# Nanobody variants against an Escherichia coli pertactin-like passenger domain protein

The target was a pertactin-like passenger domain-containing protein from Escherichia coli, and the sequence used may represent only one domain of it.

Target sequence: GVLHFLYNSSANYSGTLYGTGSLNLDGGKLTLSGNFSQDSGIFIQNHGTMIMDNLRAMANVTIEPDATLRLENGSLLAGRITGDGKKGGNLIVADSVWKLSGDSTINSLDMSNGTVDFHSIQSPQFKTKLEGVTLNIGQLSGNGTFLMNTDIASYTGDKLNITGNANGNFVLNIKNTGQEPVSPGNPLPVVYTGGGDAEFTVNGVKVDAGVREY

The binder was a 124-residue nanobody (VHH), with this starting sequence: QVKLEESGGGLVQAGGSLRLSCAASERKFIFYLSAWFRQAPGAEREFVAVISSIDGKTYYADSVKGRFTISRDNAKVTVYLQMNNLKREDTAVYFCAVKDYLDDDDLIKNVDYWGQGTQVTVSS

Co-folded model of the target and the binder:
Amino acid sequence: GVLHFLYNSSANYSGTLYGTGSLNLDGGKLTLSGNFSQDSGIFIQNHGTMIMDNLRAMANVTIEPDATLRLENGSLLAGRITGDGKKGGNLIVADSVWKLSGDSTINSLDMSNGTVDFHSIQSPQFKTKLEGVTLNIGQLSGNGTFLMNTDIASYTGDKLNITGNANGNFVLNIKNTGQEPVSPGNPLPVVYTGGGDAEFTVNGVKVDAGVREY
Amino acid sequence: QVKLEESGGGLVQAGGSLRLSCAASERKFIFYLSAWFRQAPGAEREFVAVISSIDGKTYYADSVKGRFTISRDNAKVTVYLQMNNLKREDTAVYFCAVKDYLDDDDLIKNVDYWGQGTQVTVSS
């Protein structure tokens, strides 16, 4: 089924919401706490604001432009976030974790001690090949951590593309899950930014804003 | 309390098929990676198959690829292992295992819950 919230005001729900359908927020403000999973995901539209407040969620999310998803107070979201064929909406990650399950596109990302974890099943017992995940962001601001994986020898891995400005302080922890190249080769681009004054610390080394490679 | 309950084991002739089931006691396990491991007498427990809770991706040990299929039913909170074209070397106790998908740890090192195991014996 479909859970519709059609509000020009706010509502709160605390508890467990599991299902095989979707949750559609059409305007207004909805705060969820507890546990959440919908197989068809979450849709935030018509300037709606969804707040995940200490929520454990497994869902893909579609955010229209000018709509907002906020993760706060230790929330965990596992899923991809897209803009339904558009540039996407606005994401805020505050003291929370977003585990990407696939390529994602958002208009703006603001972080306040947030973590974006490019989740990838990488384990010797599985022998899985790294399937890089690309996150496209219009604007990046705040402070937080990106956990990323790469296979330098095969030139594959997670990518963080910021088409506009990045401002603030960010930590990138990049793990090489493959073999090191035998010789120096072309750099593998893992972060791109169109501008801004952000300071990136990549595996413990501070760098200026702009394109950084592993 | 029993967290994971396996069923479907038994005696089967080589070339035959069995379907194992692992029913979870709590709905929170829909957030978990679900896997099957097996242990032959005198051997270490080894990975068989895993299914991801969020994207449904599956991964198999090379020794069972093409013959075994892992699947899940979220409504029943149950994971299945369809075992086809069974061989004598598939004889083992099969264990259901789950690990919180939102945890960063290696599945082998830090399984959260194990089932009690179900015996599969392949004769001839």

The site combined a face of β-strands, carrying target Tyr18, Arg56, Met58, Leu76, Ala78 and Lys99, with a neighboring loop region running from His119 to Glu131. Numbering is sequential along each chain and follows no antibody scheme. All structures and effects on binding were computed, and none was tested experimentally.

## 1. Asp100→Asn

For the Asp100→Asn variant, binding to the target probably deteriorated. Binder Asp100, in CDR3, had formed a salt bridge with target Arg56. Asparagine has nearly the same shape but no charge, and with it the nanobody could not be placed reliably on the target. This suggested that the charge pair helped anchor CDR3. The starting design was retained.

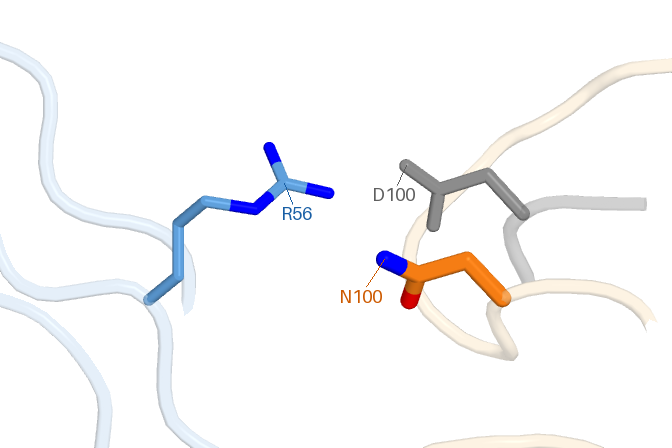
Asp100→Asn beside target Arg56, with the old side chain in gray, the new one in orange and the target in blue. Here and below, any dashes link polar atoms that lie close in one sampled model; only those that persist from model to model count as bonds in the text.

## 2. Asp55→Asn/Tyr101→Trp

One would have expected the Asp55→Asn/Tyr101→Trp variant to bind more tightly than the starting design. In CDR2, Asp55 had no consistent partner, whereas the neutral Asn55 rested against target Ser101. In CDR3, Tyr101 had lain against target Ala78 and His119, and the larger tryptophan spread over Met58, Leu76, Ala78 and Lys99, a mostly nonpolar surface. Target Phe126 also lost its contact with binder Leu107 and gained one with Tyr59.

Either mutation could have supplied the gain. Both were carried forward in the best design so far.

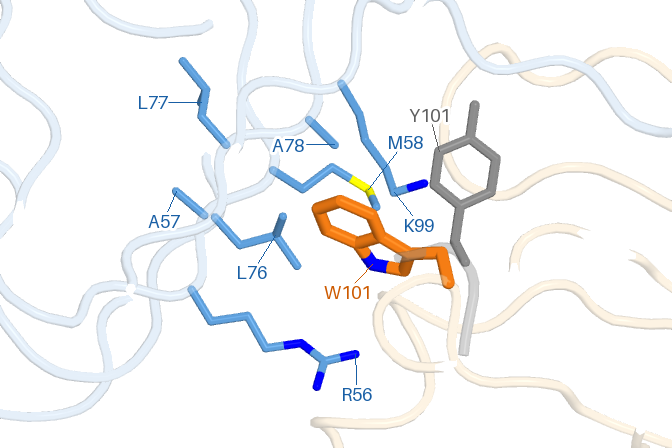
Tyr101→Trp with target residues including Met58, Leu76, Ala78 and Lys99.

## 3. Tyr32→Leu/Tyr59→Phe

Introduced into the best design so far, Tyr32→Leu/Tyr59→Phe produced a large predicted loss in binding. Tyr59, in CDR2, had packed against target Ile121, Phe126 and Thr128, while Tyr32, in CDR1, made no lasting contact with the target. The variant gave no dependable model of the complex, so there were no new contacts to examine.

Phenylalanine removes only a hydroxyl, whereas leucine replaces the whole ring. Tyr32 may have supported the nanobody's own loops, but this pair could not establish that. Neither mutation was kept.

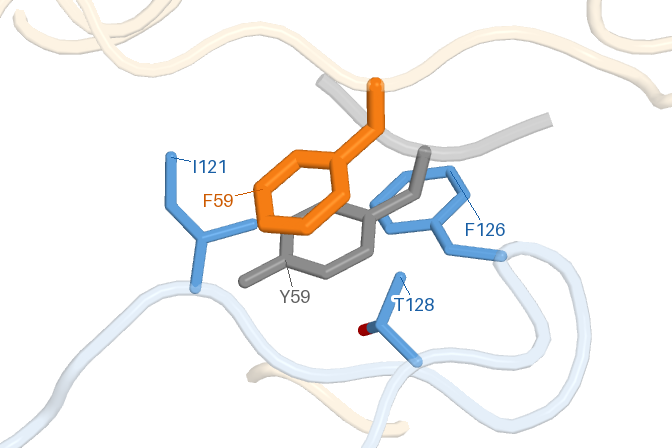
Tyr59→Phe with target Ile121, Phe126 and Thr128.

## 4. Leu102→Phe

The Leu102→Phe mutant was classed as affinity-reducing in the predictions. Leu102, in CDR3, had sat against target Arg56 and Leu76. Phenylalanine kept these partners, reached Ala78 and Lys99, and made a backbone hydrogen bond to Lys99. Meanwhile, target His119 exchanged binder Ile54 for Trp101, and Ile54 touched target Met58.

The added contacts did not explain the loss. One possibility was that the rigid ring fitted less well than leucine and displaced its neighbors. Leu102 stayed.

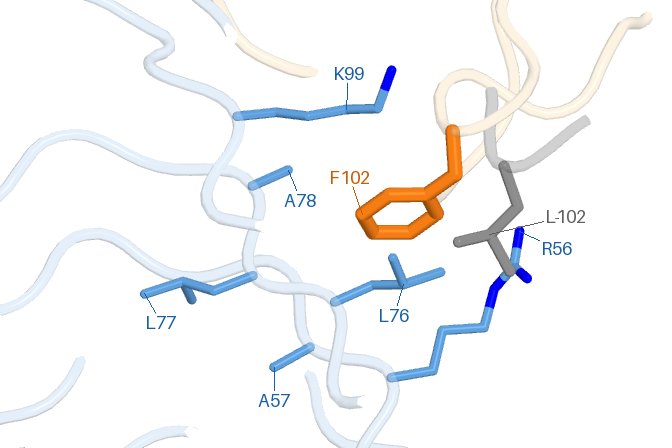
Leu102→Phe with target residues including Arg56, Leu76, Ala78 and Lys99.

## 5. Trp101→Glu/Asp104→Asn

For the Trp101→Glu/Asp104→Asn variant, binding probably improved. Glu101 gave up the tryptophan's broad contact with target Met58, Leu76, Ala78 and Lys99, and instead lay against His119 and hydrogen-bonded to it. Also in CDR3, Asp104 had lacked a regular partner, but Asn104 formed a hydrogen bond with target Lys99. Binder Val50 picked up a contact with target Ile121.

A carboxylate is a good acceptor for a histidine NH. Removing the charge at 104 may also have helped, since Asp104 had been close to target Asp117 in the starting model. The two effects were not separated, and both mutations entered the best design so far.

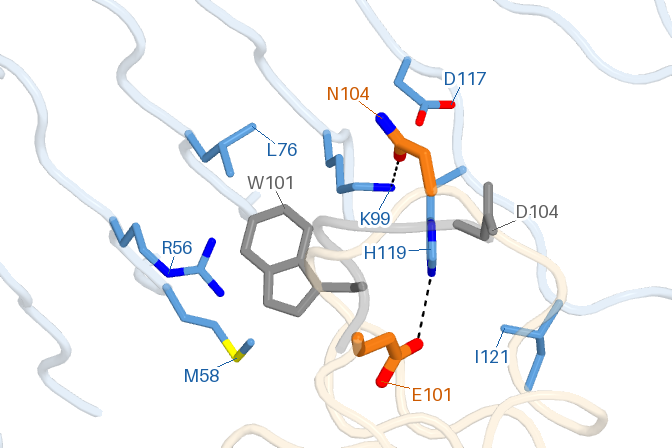
Trp101→Glu/Asp104→Asn with target residues including Met58, Leu76, Lys99, Asp117 and His119.

## 6. Ile30→Val/Phe31→Tyr

The Ile30→Val/Phe31→Tyr variant was expected to bind about as tightly as the best design so far. In CDR1, Val30 touched target Tyr18, which Ile30 had not done consistently in the comparison model. Phe31 had packed against target Tyr18, Ser37 and Met58. Tyrosine kept Tyr18 and Met58 and added hydrogen bonds to the backbone of Phe36 and Arg56.

A hydroxyl must shed water to enter an interface, which may have offset the value of those bonds. The pair was not adopted.

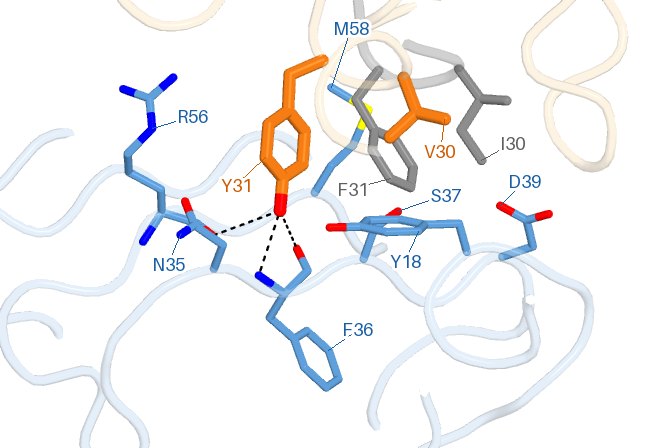
Ile30→Val/Phe31→Tyr with target residues including Tyr18, Phe36, Ser37, Arg56 and Met58.

## 7. Phe31→Tyr/Tyr59→Phe

Introducing Phe31→Tyr/Tyr59→Phe produced essentially no net change in predicted binding. Tyr31 again hydrogen-bonded to the backbone of target Phe36 and Arg56, and packed on Tyr18, Ala57 and Met58. Phe59 retained the tyrosine's contacts with target Ile121 and Phe126, with Thr128 replacing Gln122.

The hydroxyl at 59 therefore looked dispensable, which made Tyr32→Leu the likelier cause of the loss in variant 3. The best design so far was unchanged.

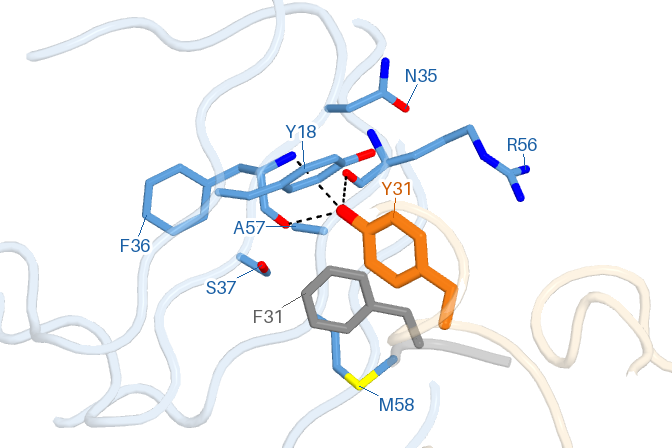
Phe31→Tyr with target residues including Tyr18, Phe36, Arg56, Ala57 and Met58.

## 8. Leu107→Thr

The predictions classed the Leu107→Thr mutant as affinity-enhancing. Leu107, in CDR3, had only grazed target His119 and Ile121, and threonine merely brushed Gln122. Binder Val50 lost its contact with target Ile121.

These contacts offered no clear reason for the gain. A small polar residue may have suited this loosely packed position better than a poorly buried leucine. Thr107 became part of the best design so far.

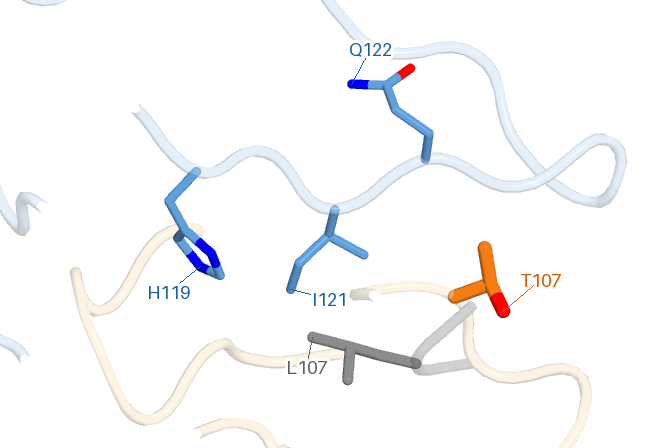
Leu107→Thr with target His119, Ile121 and Gln122.

## 9. Leu102→Trp

For the Leu102→Trp variant, binding probably deteriorated sharply. Leucine had rested on target Arg56, Leu76 and Ala78, and the indole extended this patch to Ala57, Met58 and Leu77. Binder Thr107 settled against target Gln122, but the salt bridge between binder Lys57, in CDR2, and target Glu131 disappeared.

As with phenylalanine, wider contact accompanied weaker predicted binding. The bulky ring may have disturbed how the rest of the nanobody sat. The mutation was discarded.

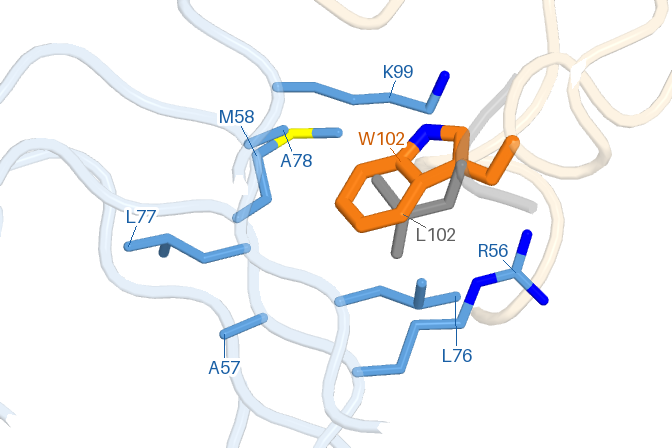
Leu102→Trp with target residues including Arg56, Met58, Leu76, Leu77 and Ala78.

## 10. Ile30→Val/Leu102→Trp

One would have expected the Ile30→Val/Leu102→Trp variant to bind far more weakly than the best design so far. Ile30 had packed against target Tyr18 in the comparison model, whereas Val30 made a backbone hydrogen bond to it and touched Met58. Trp102 left Arg56 and lay over Met58, Leu76, Ala78 and Lys99, and binder Val50 lost target Phe126.

Since Trp102 alone had caused a large predicted loss, it was the probable cause here too. Neither mutation was retained.

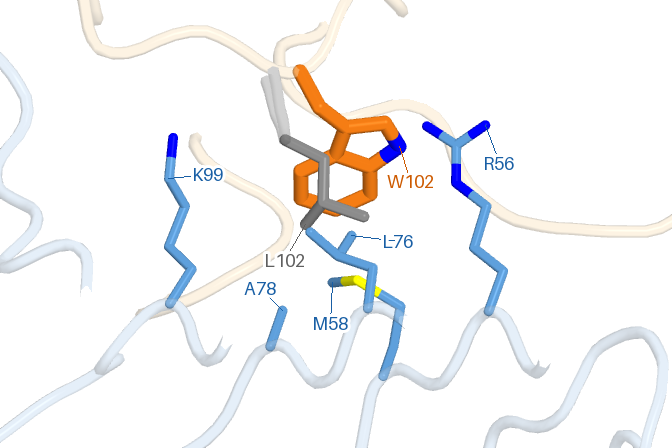
Leu102→Trp, with the old binder laid onto the new pose, beside target Arg56, Met58, Leu76, Ala78 and Lys99.

## 11. Phe31→Tyr/Ile108→Val

Added to the best design so far, Phe31→Tyr/Ile108→Val produced a loss in predicted binding. Tyr31 kept the phenylalanine's contacts with target Tyr18 and Met58, packed on Arg56 and repeated its hydrogen bonds to the target backbone. Ile108, in CDR3, had lightly touched target Ser123, Gln125 and Phe126. The shorter valine packed on Ser123 and formed a main-chain hydrogen bond with Gln122. Binder Glu101 gained a backbone hydrogen bond to target Lys99, but binder Lys57 lost its salt bridge to Glu131.

Tyr31 had been tolerated in earlier pairs, so suspicion fell on Val108, although it was not tested alone. The pair was dropped.

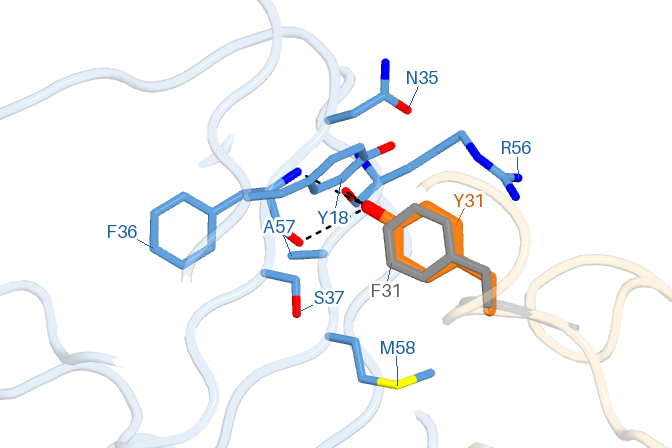
Phe31→Tyr with target residues including Tyr18, Phe36, Arg56 and Met58.

## 12. Phe31→Tyr/Leu102→Trp

The Phe31→Tyr/Leu102→Trp mutant was classed as strongly affinity-reducing in the modeling. Tyr31 made the same contacts as in variant 11, and Trp102 again spread beyond the leucine's patch onto target Ala57, Met58 and Leu77.

The tyrosine's hydrogen bonds evidently did not offset the tryptophan. No other contact change explained the loss, and Phe31 and Leu102 remained.

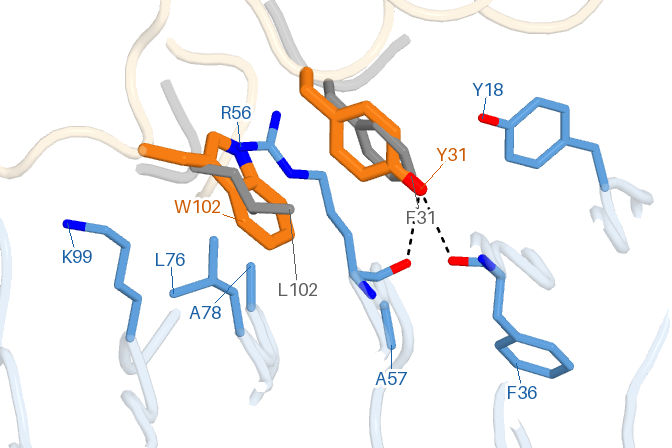
Phe31→Tyr/Leu102→Trp with target residues including Tyr18, Phe36, Arg56, Leu76 and Ala78.

## 13. Phe31→Gly/Ser53→Thr

For the Phe31→Gly/Ser53→Thr variant, binding probably deteriorated severely. Phe31 had covered target Tyr18 and Met58, while Ser53, in CDR2, had only skimmed Met58. The modeling found no convincing binding position for the variant.

Glycine removes the aromatic surface and makes the backbone more flexible, so it was the more plausible cause, though the added methyl of Thr53 could have contributed. Both mutations were set aside.

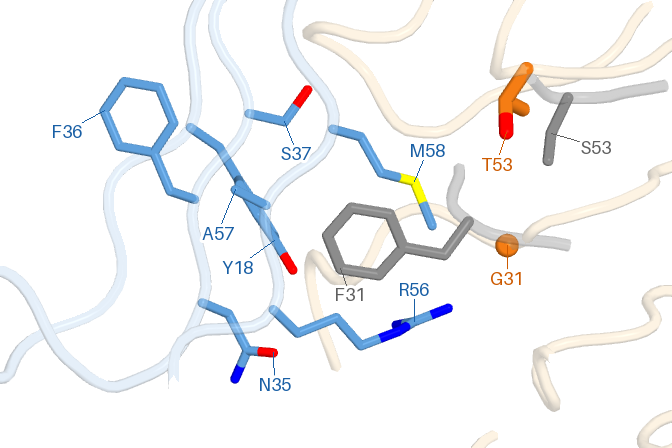
Phe31→Gly/Ser53→Thr with target residues including Tyr18, Phe36, Arg56 and Met58.

## 14. Tyr59→Met/Thr107→Arg

The Tyr59→Met/Thr107→Arg variant was expected to bind more weakly than the best design so far. Methionine preserved the tyrosine's contacts with target Ile121, Phe126 and Thr128 and added Gln122. Arg107 lost the threonine's light contact with Gln122 and found no stable partner. Framework Phe47 of the binder also parted from target Gln125.

A flexible chain may have packed less firmly than a ring at 59, or a long charged residue may have suited 107 poorly. The pair could not distinguish these explanations and was not kept.

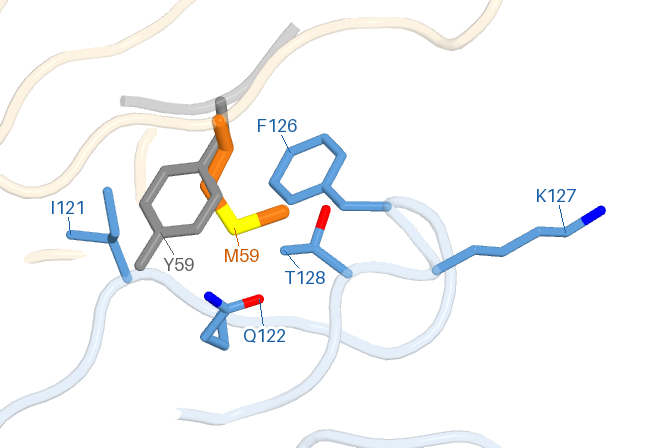
Tyr59→Met with target residues including Ile121, Gln122, Phe126 and Thr128.

## 15. Glu101→Tyr

Introduced into the best design so far, Glu101→Tyr produced a large loss in predicted binding. This restored the starting residue. Like glutamate, tyrosine packed against target His119 and hydrogen-bonded to it, and it added a backbone hydrogen bond to Lys99. Binder Asn55 gained a hydrogen bond to the backbone of target Ser101, but binder Val50 lost Phe126 and Ile54 lost His119.

This single mutation showed that the predictions strongly preferred glutamate to tyrosine in this background. Its charge, near target His119 and Lys99, or its smaller size may have been the reason. Glu101 was kept.

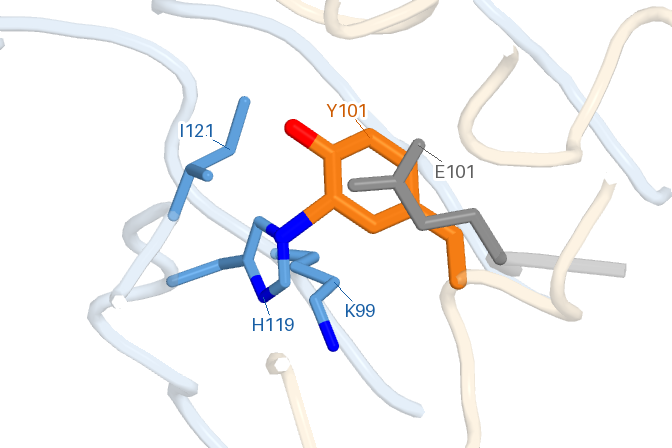
Glu101→Tyr with target Lys99, His119 and Ile121.

## The final design

The best design overall was variant 8, which carried Asp55→Asn/Tyr101→Glu/Asp104→Asn/Leu107→Thr relative to the start. It was predicted to bind far better than the starting nanobody, and its interface was modeled with confidence.

Final sequence: QVKLEESGGGLVQAGGSLRLSCAASERKFIFYLSAWFRQAPGAEREFVAVISSINGKTYYADSVKGRFTISRDNAKVTVYLQMNNLKREDTAVYFCAVKDELDNDDTIKNVDYWGQGTQVTVSS

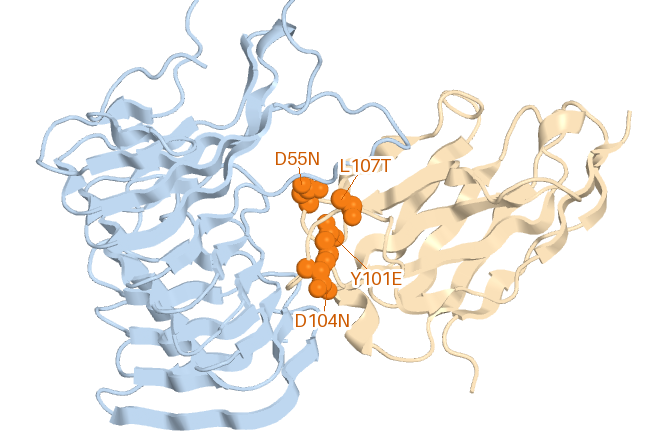
The final complex, with the target in pale blue, the binder in pale orange and the side chains that differ from the start as orange spheres.

## What the predictions favored at this site

The predictions favored a nonpolar patch at each end of the site. Binder Phe31, or tyrosine in its place, covered target Tyr18 and Met58, with Arg27 and Ile30 also against Tyr18. At the other end, binder Phe47, Val50 and Tyr59 gathered around target Phe126, and phenylalanine appeared acceptable at 59. Between them, binder Leu102 suited target Leu76 and Ala78 better than either aromatic replacement, while Ile54 and Asn55 lay against target Ser101.

The polar residues called for matched partners. Binder Asp100 and Asp103 paired with target Arg56, Asp106 with Lys99 despite the nearby Asp117, Glu101 with His119, and Lys57 with Glu131. Single mutations supported the acidic residues at 100 and 101 and the small polar threonine at 107, whereas the asparagines at 55 and 104 were supported only as members of pairs.

The predictions argued against neutralizing Asp100, returning to tyrosine at 101 or placing an aromatic ring at 102. Less certainly, they disfavored removing the rings at 31 and 32, shortening Ile108, or combining Met59 with Arg107. Extra contacts alone were a poor guide, since larger side chains often touched more of this target while predicted binding fell.